Side-chain replacements in a minibinder against a bacterial VOC domain-containing protein

The target was a bacterial VOC domain-containing protein.

Target sequence: MTQSFDTLLRQYENGTLTRRQLLGAMMALALPATAGAQADRTGIRARSLNHVNVGVSDVGRSETFYRNLLGLPARRYIVGDAYALDFPDGGLISLCPTEGGNCSLTAGNAVAGEIDHFGVGVENFDAERVASQLEDAGVEGVSQAGSTSVIVPDPDGLIVQLSAVTEQFEGTPPNRNC

Starting sequence of the 64-residue binder: SEEVEKKVEKKEEKIMKKFDKKLEKKPGKSVALLKRVIKKMIKEDPDISDQYLLLIINLFAKNQ

A model of the two together, with the target as the first chain:
């Protein structure tokens, strides 16, 4: 059987595929024809929509929109050089800047005006256990992001980030000139 | 510039450590191709997301 990952990697190298297209094509090749026919429950219990990560060209402008028109609080720094706009009752919109952010999971850089990925809160979350449960169920593309989340593509290539229901993704700003 | 080159070197070092951990016992030709592609991505865009790169690596490692 011809190895298709090598072909895709070479197509990226020669400019035929973008990074987004490369990831999407690799996911499509990694999913077995019966991926939706997984027989066993994993024991994972999704409980909440934790966040939606949106690409933005100007964090301050986006913050002003959400604060002034929708009443969300001031932005909070989070991991990946992104910024959270917290909902009072739980959940957040994460603003992923097109420049200077390390928060895109789909293309390597955020795209202004696009949703990059979304987060799902899982009951009794533990990153190693959740990753193992998904892998044991035959899910491809499972990746741990430290101890706080597990990242997995859905069948259409949408990136889902699993975390504790209460996860806030707190980060320490880089030591920069102020 | 020198600052960009240092950023690329730091990113490459971090990512290659995880790459080698995942793929140190795999066949050489396809692994060498992936390594070259990952380094190219970092060099062309030093701000590329770590998580994007790790997704590519993990997909490759699990589907040999």
């Amino acid at each position: 059987m011809t190895q298709s990952f090598d072909t895709l990697l070479r197509q990226y190298e020669n400019g035929t595929l973008t990074r987004r297209q490369l990831l999407g094509a690799m996911m499509a090749l990694a999913l077995p024809a019966t991926a939706g026919a997984q027989a066993d429950r994993t024991g994972i219990r999704a409980r909440s929509l934790n966040h939606v990560n949106v690409g933005v060209s100007d964090v301050g402008r986006s913050e002003t929109f959400y604060r002034n028109l929708l009443g969300l609080p001031a932005r909070r720094y989070i991991v990946g050089d992104a910024y959270a706009l917290d909902f009072p009752d739980g959940g957040l919109i994460s603003l992923c800047p097109t420049e200077g952010g390390n928060c895109s999971l789909t293309a390597g850089n955020a795209v202004a005006g696009e949703i990059d990925h979304f987060g799902v809160g899982v009951e009794n979350f533990d990153a190693e256990r959740v990753a193992s449960q998904l892998e044991d169920a035959g899910v491809e593309g499972v990746s741990q992001a430290g101890s706080t989340s597990v990242i997995v593509p859905d069948p259409d290539g949408l990136i889902v980030q699993l975390s504790a229901v209460t996860e806030q993704f707190e980060g320490t700003p880089p030591n920069r000139n102020c | 510039s020198e600052e960009v080159e240092k950023k690329v070197e730091k990113k490459e070092e971090k990512i290659m450590k995880k790459f080698d951990k995942k793929l140190e016992k795999k066949p050489g030709k396809s692994v060498a191709l992936l390594k070259r592609v990952i380094k190219k991505m970092i060099k062309e865009d030093p701000d590329i997301s770590d998580q994007y790169l790790l997704l590519i690596i993990n997909l490759f490692a699990k589907n040999q």

All structures, and all judgments of whether binding rose or fell, came from computation rather than measurement.

Round 1. The variant carrying L55I, L59I and N63H was predicted to bind the target better and became the working design. All three positions lay in the binder's third helix. Leu55 had only grazed the target, whereas Ile55 settled against its Gly141, Ile151 and Pro153. Ile59 retained leucine's contacts with target Met26, Met27 and Glu140 and added Phe5 and Gly141. His63 stayed against target Phe5 and Ala30 and gained a hydrogen bond to Glu140. Nearby, binder Asn58 and Lys62 formed hydrogen bonds to the target backbone. The helix seemed to fit this largely nonpolar surface more closely, although no single replacement could be credited.

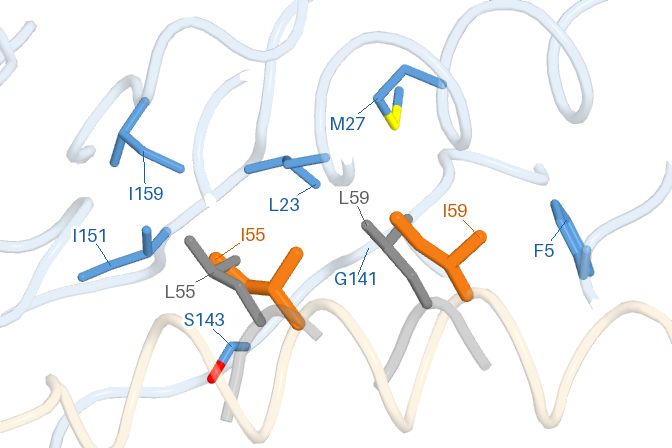
L55I and L59I near target Phe5, Met27, Gly141 and Ile151, with old side chains in gray, new ones in orange and target residues in blue. Dashes in these pictures mark polar contacts in a single prediction; some don't hold up in repeat predictions, and the text doesn't count them.

Round 2. The computed verdict on S49T, D50E and Y52M was reduced binding. Tyr52, in the third helix, had lain against target Arg19, Leu23 and Thr106 while hydrogen-bonding to the Arg19 backbone. Methionine reached target Ile159 but, with neither ring nor hydroxyl, lost Arg19 altogether, a plausible cause of the decline. Thr49, in the preceding loop, met target Leu105 more loosely than serine had, and Glu50 found no lasting partner.

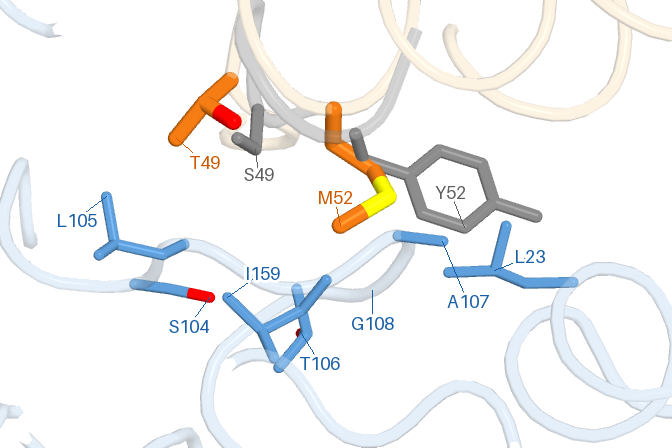
Y52M and S49T beside target Leu23, Leu105, Thr106 and Ile159.

Round 3. Predicted binding after S30H, D47H and I59K was far weaker. His30, in the second helix, preserved the hydrogen bond to target Asp6, and loop position 47 remained peripheral. Lys59 formed a salt bridge with target Glu140 and a hydrogen bond to the Met26 backbone, but it lost Gly141 and placed a charge among Phe5, Met26 and Met27. Binder Lys62 meanwhile lost its own bridge to Glu140 and its bond to the Gly138 backbone. The new ion pair thus appeared merely to replace an old one, probably at the cost of partly burying a charge.

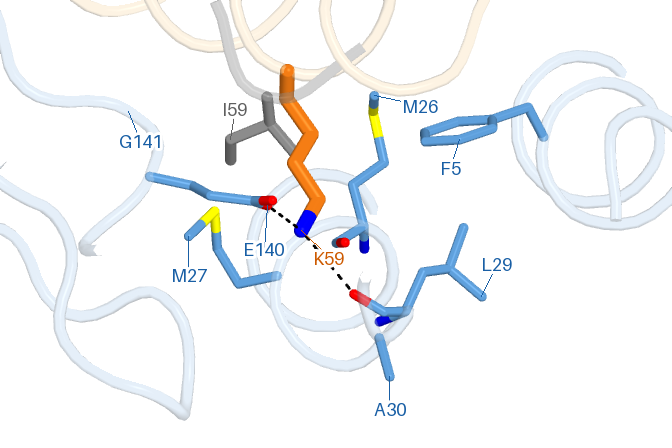
I59K among target Phe5, Met26, Met27 and Glu140.

Round 4. Benchmarked against the working design, the variant with S49N, I55V and F60M ranked lower for predicted binding. Asn49 still touched target Leu105, and Val55 kept isoleucine's partners while adding Leu23. Met60, in the third helix, held target Phe5 but not Leu9, whereas phenylalanine had spanned both. The smaller valine and more flexible methionine may have filled the nonpolar surface less well, but their effects could not be separated.

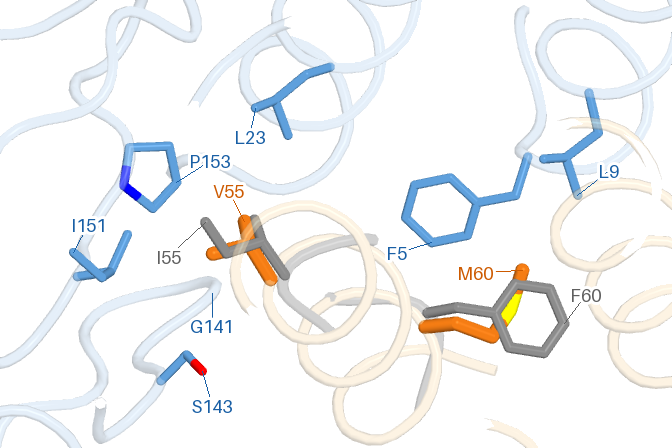
I55V and F60M with target Phe5, Leu9, Leu23, Ile151 and Pro153.

Round 5. For the variant with L33R, E44Q and Y52E, the expected strength of binding shrank sharply. Leu33, in the second helix, had rested against target Asp6, Leu9 and Arg10. Arginine added salt bridges to Asp6 and Glu13 but brought its positive charge close to Arg10. Gln44 preserved a hydrogen bond to target Tyr12. Glu52 paired with target Arg19 and bonded to the Ala107 backbone, yet gave up Leu23 and the Arg19 backbone bond. The added ion pairs probably could not repay the cost of stripping water from charged groups at sites previously held by uncharged residues.

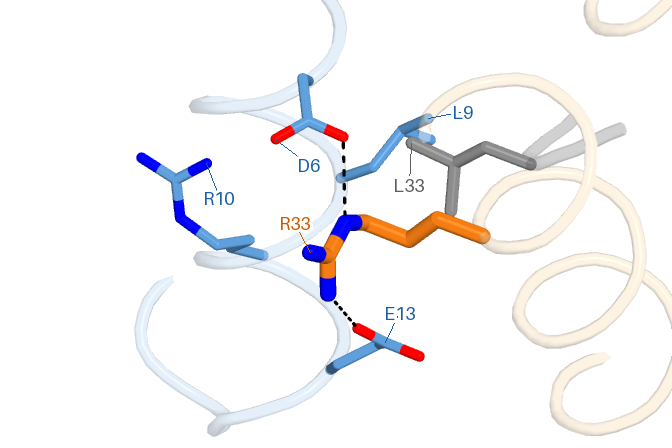
L33R facing target Asp6, Leu9, Arg10 and Glu13.

Round 6. The variant with V31T, Q51S and L54N was modelled as the better binder and became the working design. The contacts did not explain the gain. Position 31 had no persistent partner before or after, and position 54 only brushed target Ser143. Ser51, early in the third helix, kept target Ile151 but gave up glutamine's contacts with Leu105 and Ala145 and its hydrogen bond to Ser143. Binder Phe60 also lost target Leu9, suggesting that this loss alone did not explain round 4. Polar residues may simply have suited the exposed positions 31 and 54.

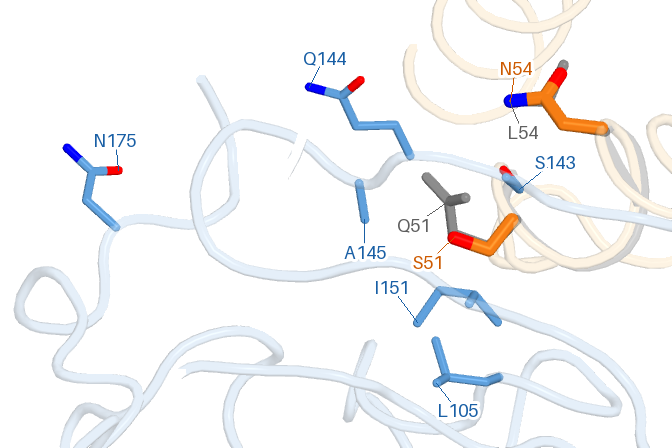
Q51S and L54N near target Leu105, Ser143, Ala145 and Ile151.

Round 7. The verdict on D45E, I55Y and Q64L was greatly reduced binding in the model. Glu45, in the loop after the second helix, kept the salt bridge to target Arg19 but not aspartate's close fit against it. Tyr55 retained target Leu23 and Ile151 and reached Ile159, but left Gly141 and Pro153, so the ring may have been too bulky for the isoleucine site. Leu64, at the binder's C-terminus, made firmer contact with target Thr2 than glutamine had.

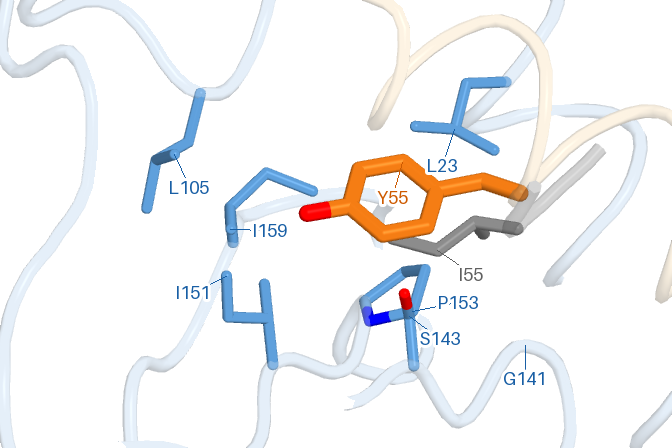
I55Y among target Leu23, Gly141, Ile151, Pro153 and Ile159.

Round 8. After M41F and Q64N, computed binding was much weaker. The variant could not be placed reliably on the target, so its contacts were unknown. Met41, in the second helix, had fitted against target Tyr12 and Arg19, whereas Gln64 had scarcely met the target. A rigid ring failing to fit where flexible methionine had lain was the likelier explanation, though an unproven one.

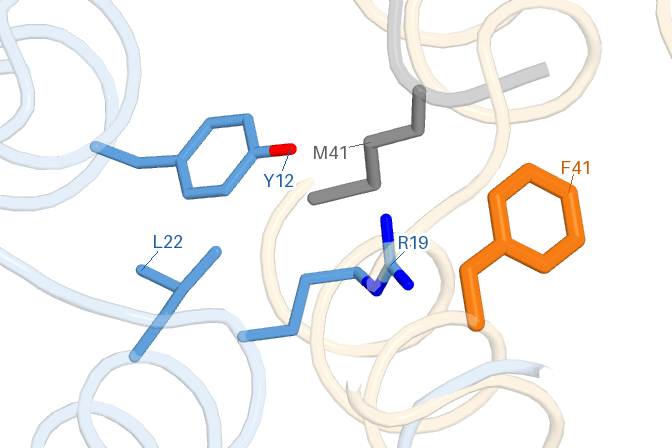
M41F, overlaid on the working design's pose, beside target Tyr12, Arg19 and Leu22.

Round 9. Compared with the working design, the variant with R36E and K40E ranked far lower for predicted binding. No trustworthy complex emerged. Both original residues had faced target Glu13 from the second helix, Arg36 forming a salt bridge and Lys40 lying against it. Reversing both charges presumably turned attraction into repulsion.

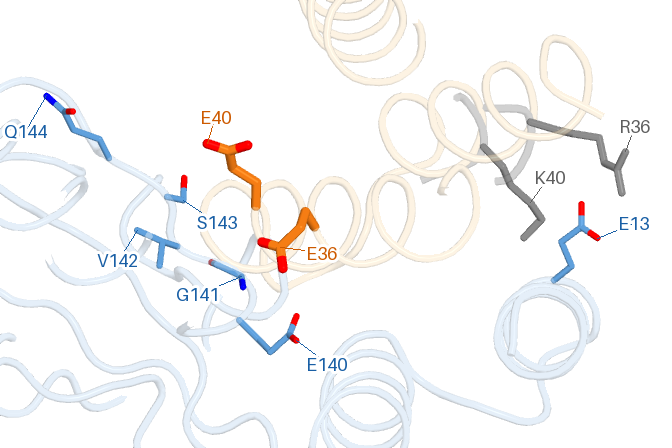
R36E and K40E, overlaid on the working design's pose, with target Glu13.

Round 10. With K25G and D47N, the predicted strength of binding grew, and the variant became the working design. Both positions were in binder loops, and the contacts offered little explanation. Neither lysine nor glycine at 25 engaged the target steadily. Asp47 had skimmed target Asn102 and Gly108, and Asn47 extended this light contact to Gly101 and Asn109. Glycine may have eased a turn, or a neutral amide may have sat more comfortably beside the target loop.

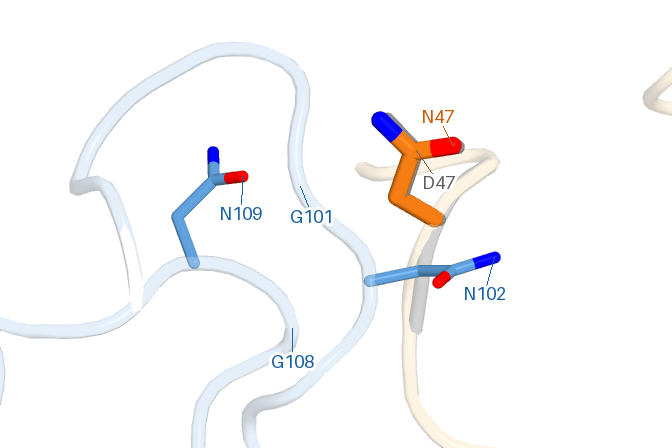
D47N beside target Gly101, Asn102, Gly108 and Asn109.

Round 11. The variant with I56T and K62S was expected to bind far worse and was dropped. Both replacements shortened side chains in the third helix. Ile56 had touched target Leu23 and Met26, but the more polar threonine reached only Met26. Lys62 had lain along target Glu140, forming a salt bridge with it and a hydrogen bond to the Gly138 backbone. Serine offered just a hydrogen bond to Glu140. Either loss could have accounted for the decline.

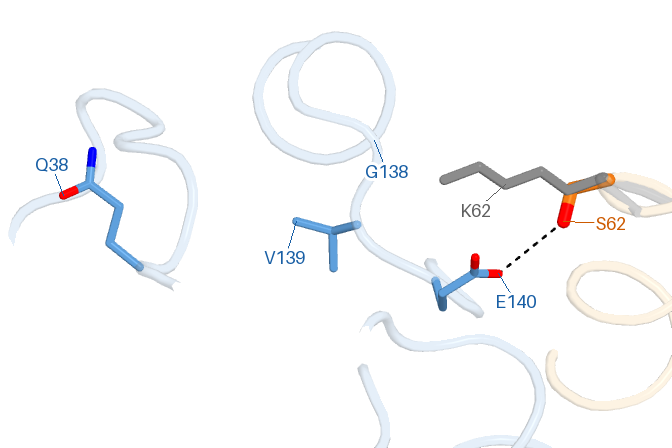
K62S near target Gly138, Val139 and Glu140.

Round 12. For E44Y, N54L and I59M, the computed verdict was sharply reduced binding. Tyr44 lost glutamate's faint contact with target Tyr12, and Leu54, like asparagine, only grazed Ser143. Met59 kept most of isoleucine's partners but lost target Glu140, while binder Ile55 slipped away from target Leu23. These modest changes did not fully explain so large a fall, though an unbranched residue at 59 may have seated the helix less firmly.

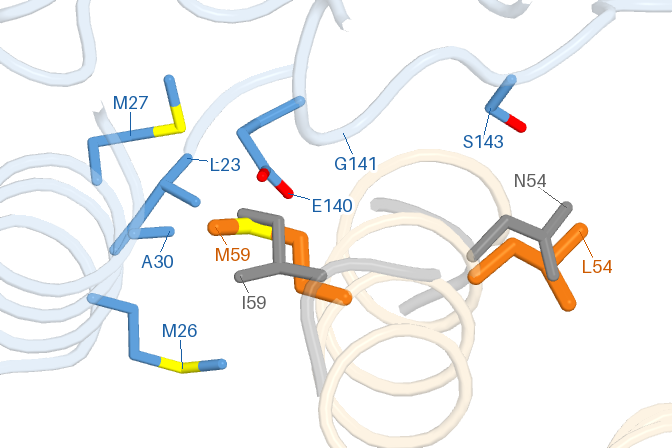
I59M and N54L with target Met26, Met27, Glu140, Gly141 and Ser143.

Round 13. Modelled binding after S49A, Y52F and H63Y was far weaker. Ala49 still met target Leu105, and Tyr63 reproduced histidine's contacts, including the hydrogen bond to target Glu140. Phe52 kept tyrosine's neighbors but, lacking the hydroxyl, lost the bond to the target's Arg19 backbone. Binder Ile59 also lost target Met27. The missing bond was a reasonable suspect, since it had also vanished in rounds 2 and 5, but it was never removed in isolation.

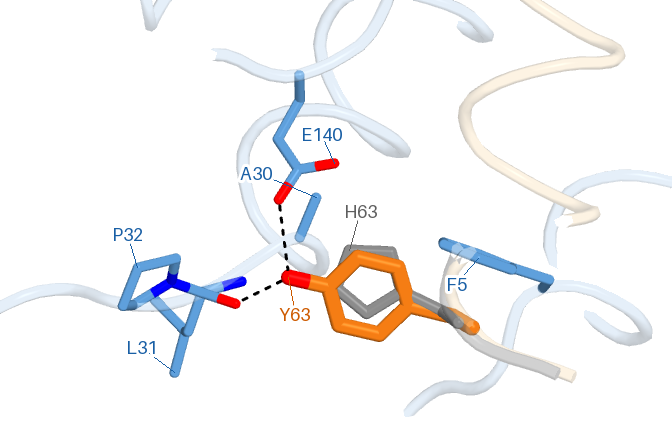
H63Y near target Phe5, Ala30 and Glu140.

Round 14. Set against the working design, the variant with I48Q, I59K and Q64M ranked much lower for predicted binding. Its position on the target was too uncertain for contacts to be read. Loop residue Ile48 had leaned on target Arg19, Ile59 had occupied the patch formed by Phe5, Met26 and Met27, and Gln64 had been marginal. Making both isoleucine sites polar probably undermined the interface, consistent with the result for Lys59 in round 3.

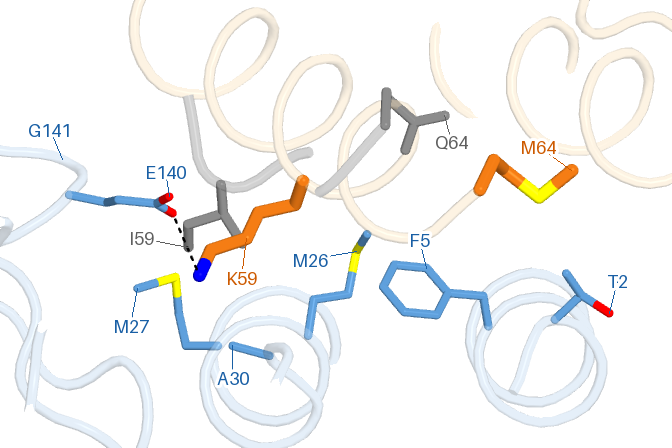
I59K and Q64M with target Thr2, Phe5, Met26, Met27 and Glu140.

Round 15. With I55T and I56K, the expected strength of binding fell steeply. No dependable bound arrangement was found. The two isoleucines had together covered target Leu23, Met26, Gly141, Ile151 and Pro153. A hydroxyl and a positive charge were likely poor partners for this water-repelling surface.

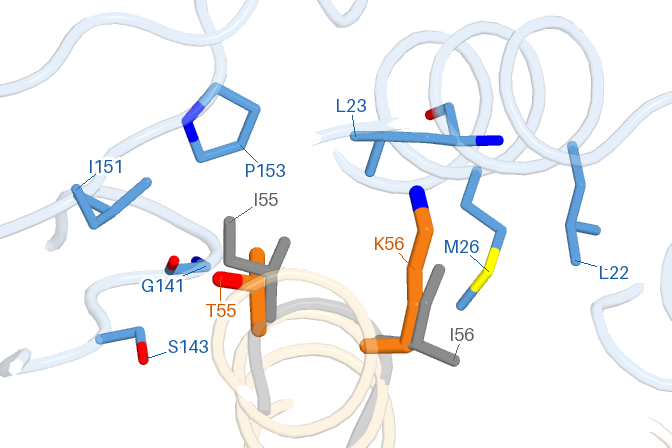
I55T and I56K, overlaid on the working design's pose, near target Leu23, Met26, Ile151 and Pro153.

The best design overall was that of round 10, which carried K25G, V31T, D47N, Q51S, L54N, L55I, L59I and N63H. It was predicted to bind far better than the starting design, and its interface was modelled with confidence.

Final sequence: SEEVEKKVEKKEEKIMKKFDKKLEGKPGKSTALLKRVIKKMIKEDPNISDSYLNIIINIFAKHQ

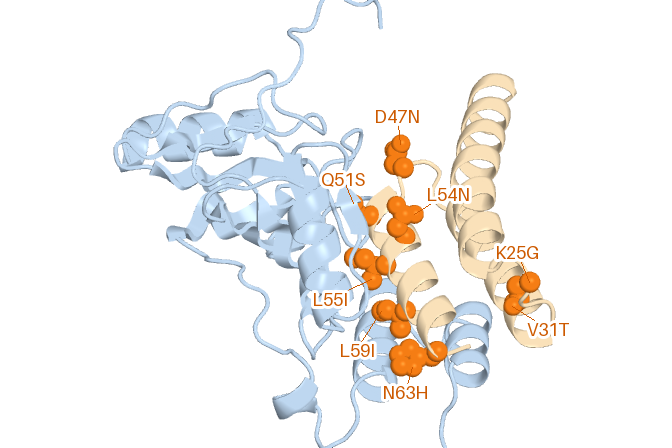
The whole final complex, with the target in pale blue, the binder in pale orange and side chains that differ from the start as orange spheres.

Because replacements always came in groups, the preferences of individual positions remained inferences. The predictions favored a nonpolar core on the binder's third helix, with isoleucine at 55, 56 and 59 and phenylalanine at 60, covering target Phe5, Leu9, Leu23, Met26, Met27, Ile151 and Pro153. From the second helix, Leu33, Leu34, Val37 and Met41 extended the cover across target Leu9, Tyr12 and Arg19.

Around this core, the predictions favored specific polar partners. Target Arg19 was met by the ring and hydroxyl of binder Tyr52, the negative charge of Asp45 and the nonpolar side chain of Ile48. Target Glu13 was matched by positive residues at 36 and 40, Glu140 by Lys62 and His63, and Asp6 by a hydrogen bond from Ser30. Small, uncharged polar residues suited the margins at 47, 51 and 54. The predictions argued against charged or polar groups in the core even when they added salt bridges, against aromatic rings at 41 or 55, against acids facing target Glu13, and against giving up Tyr52.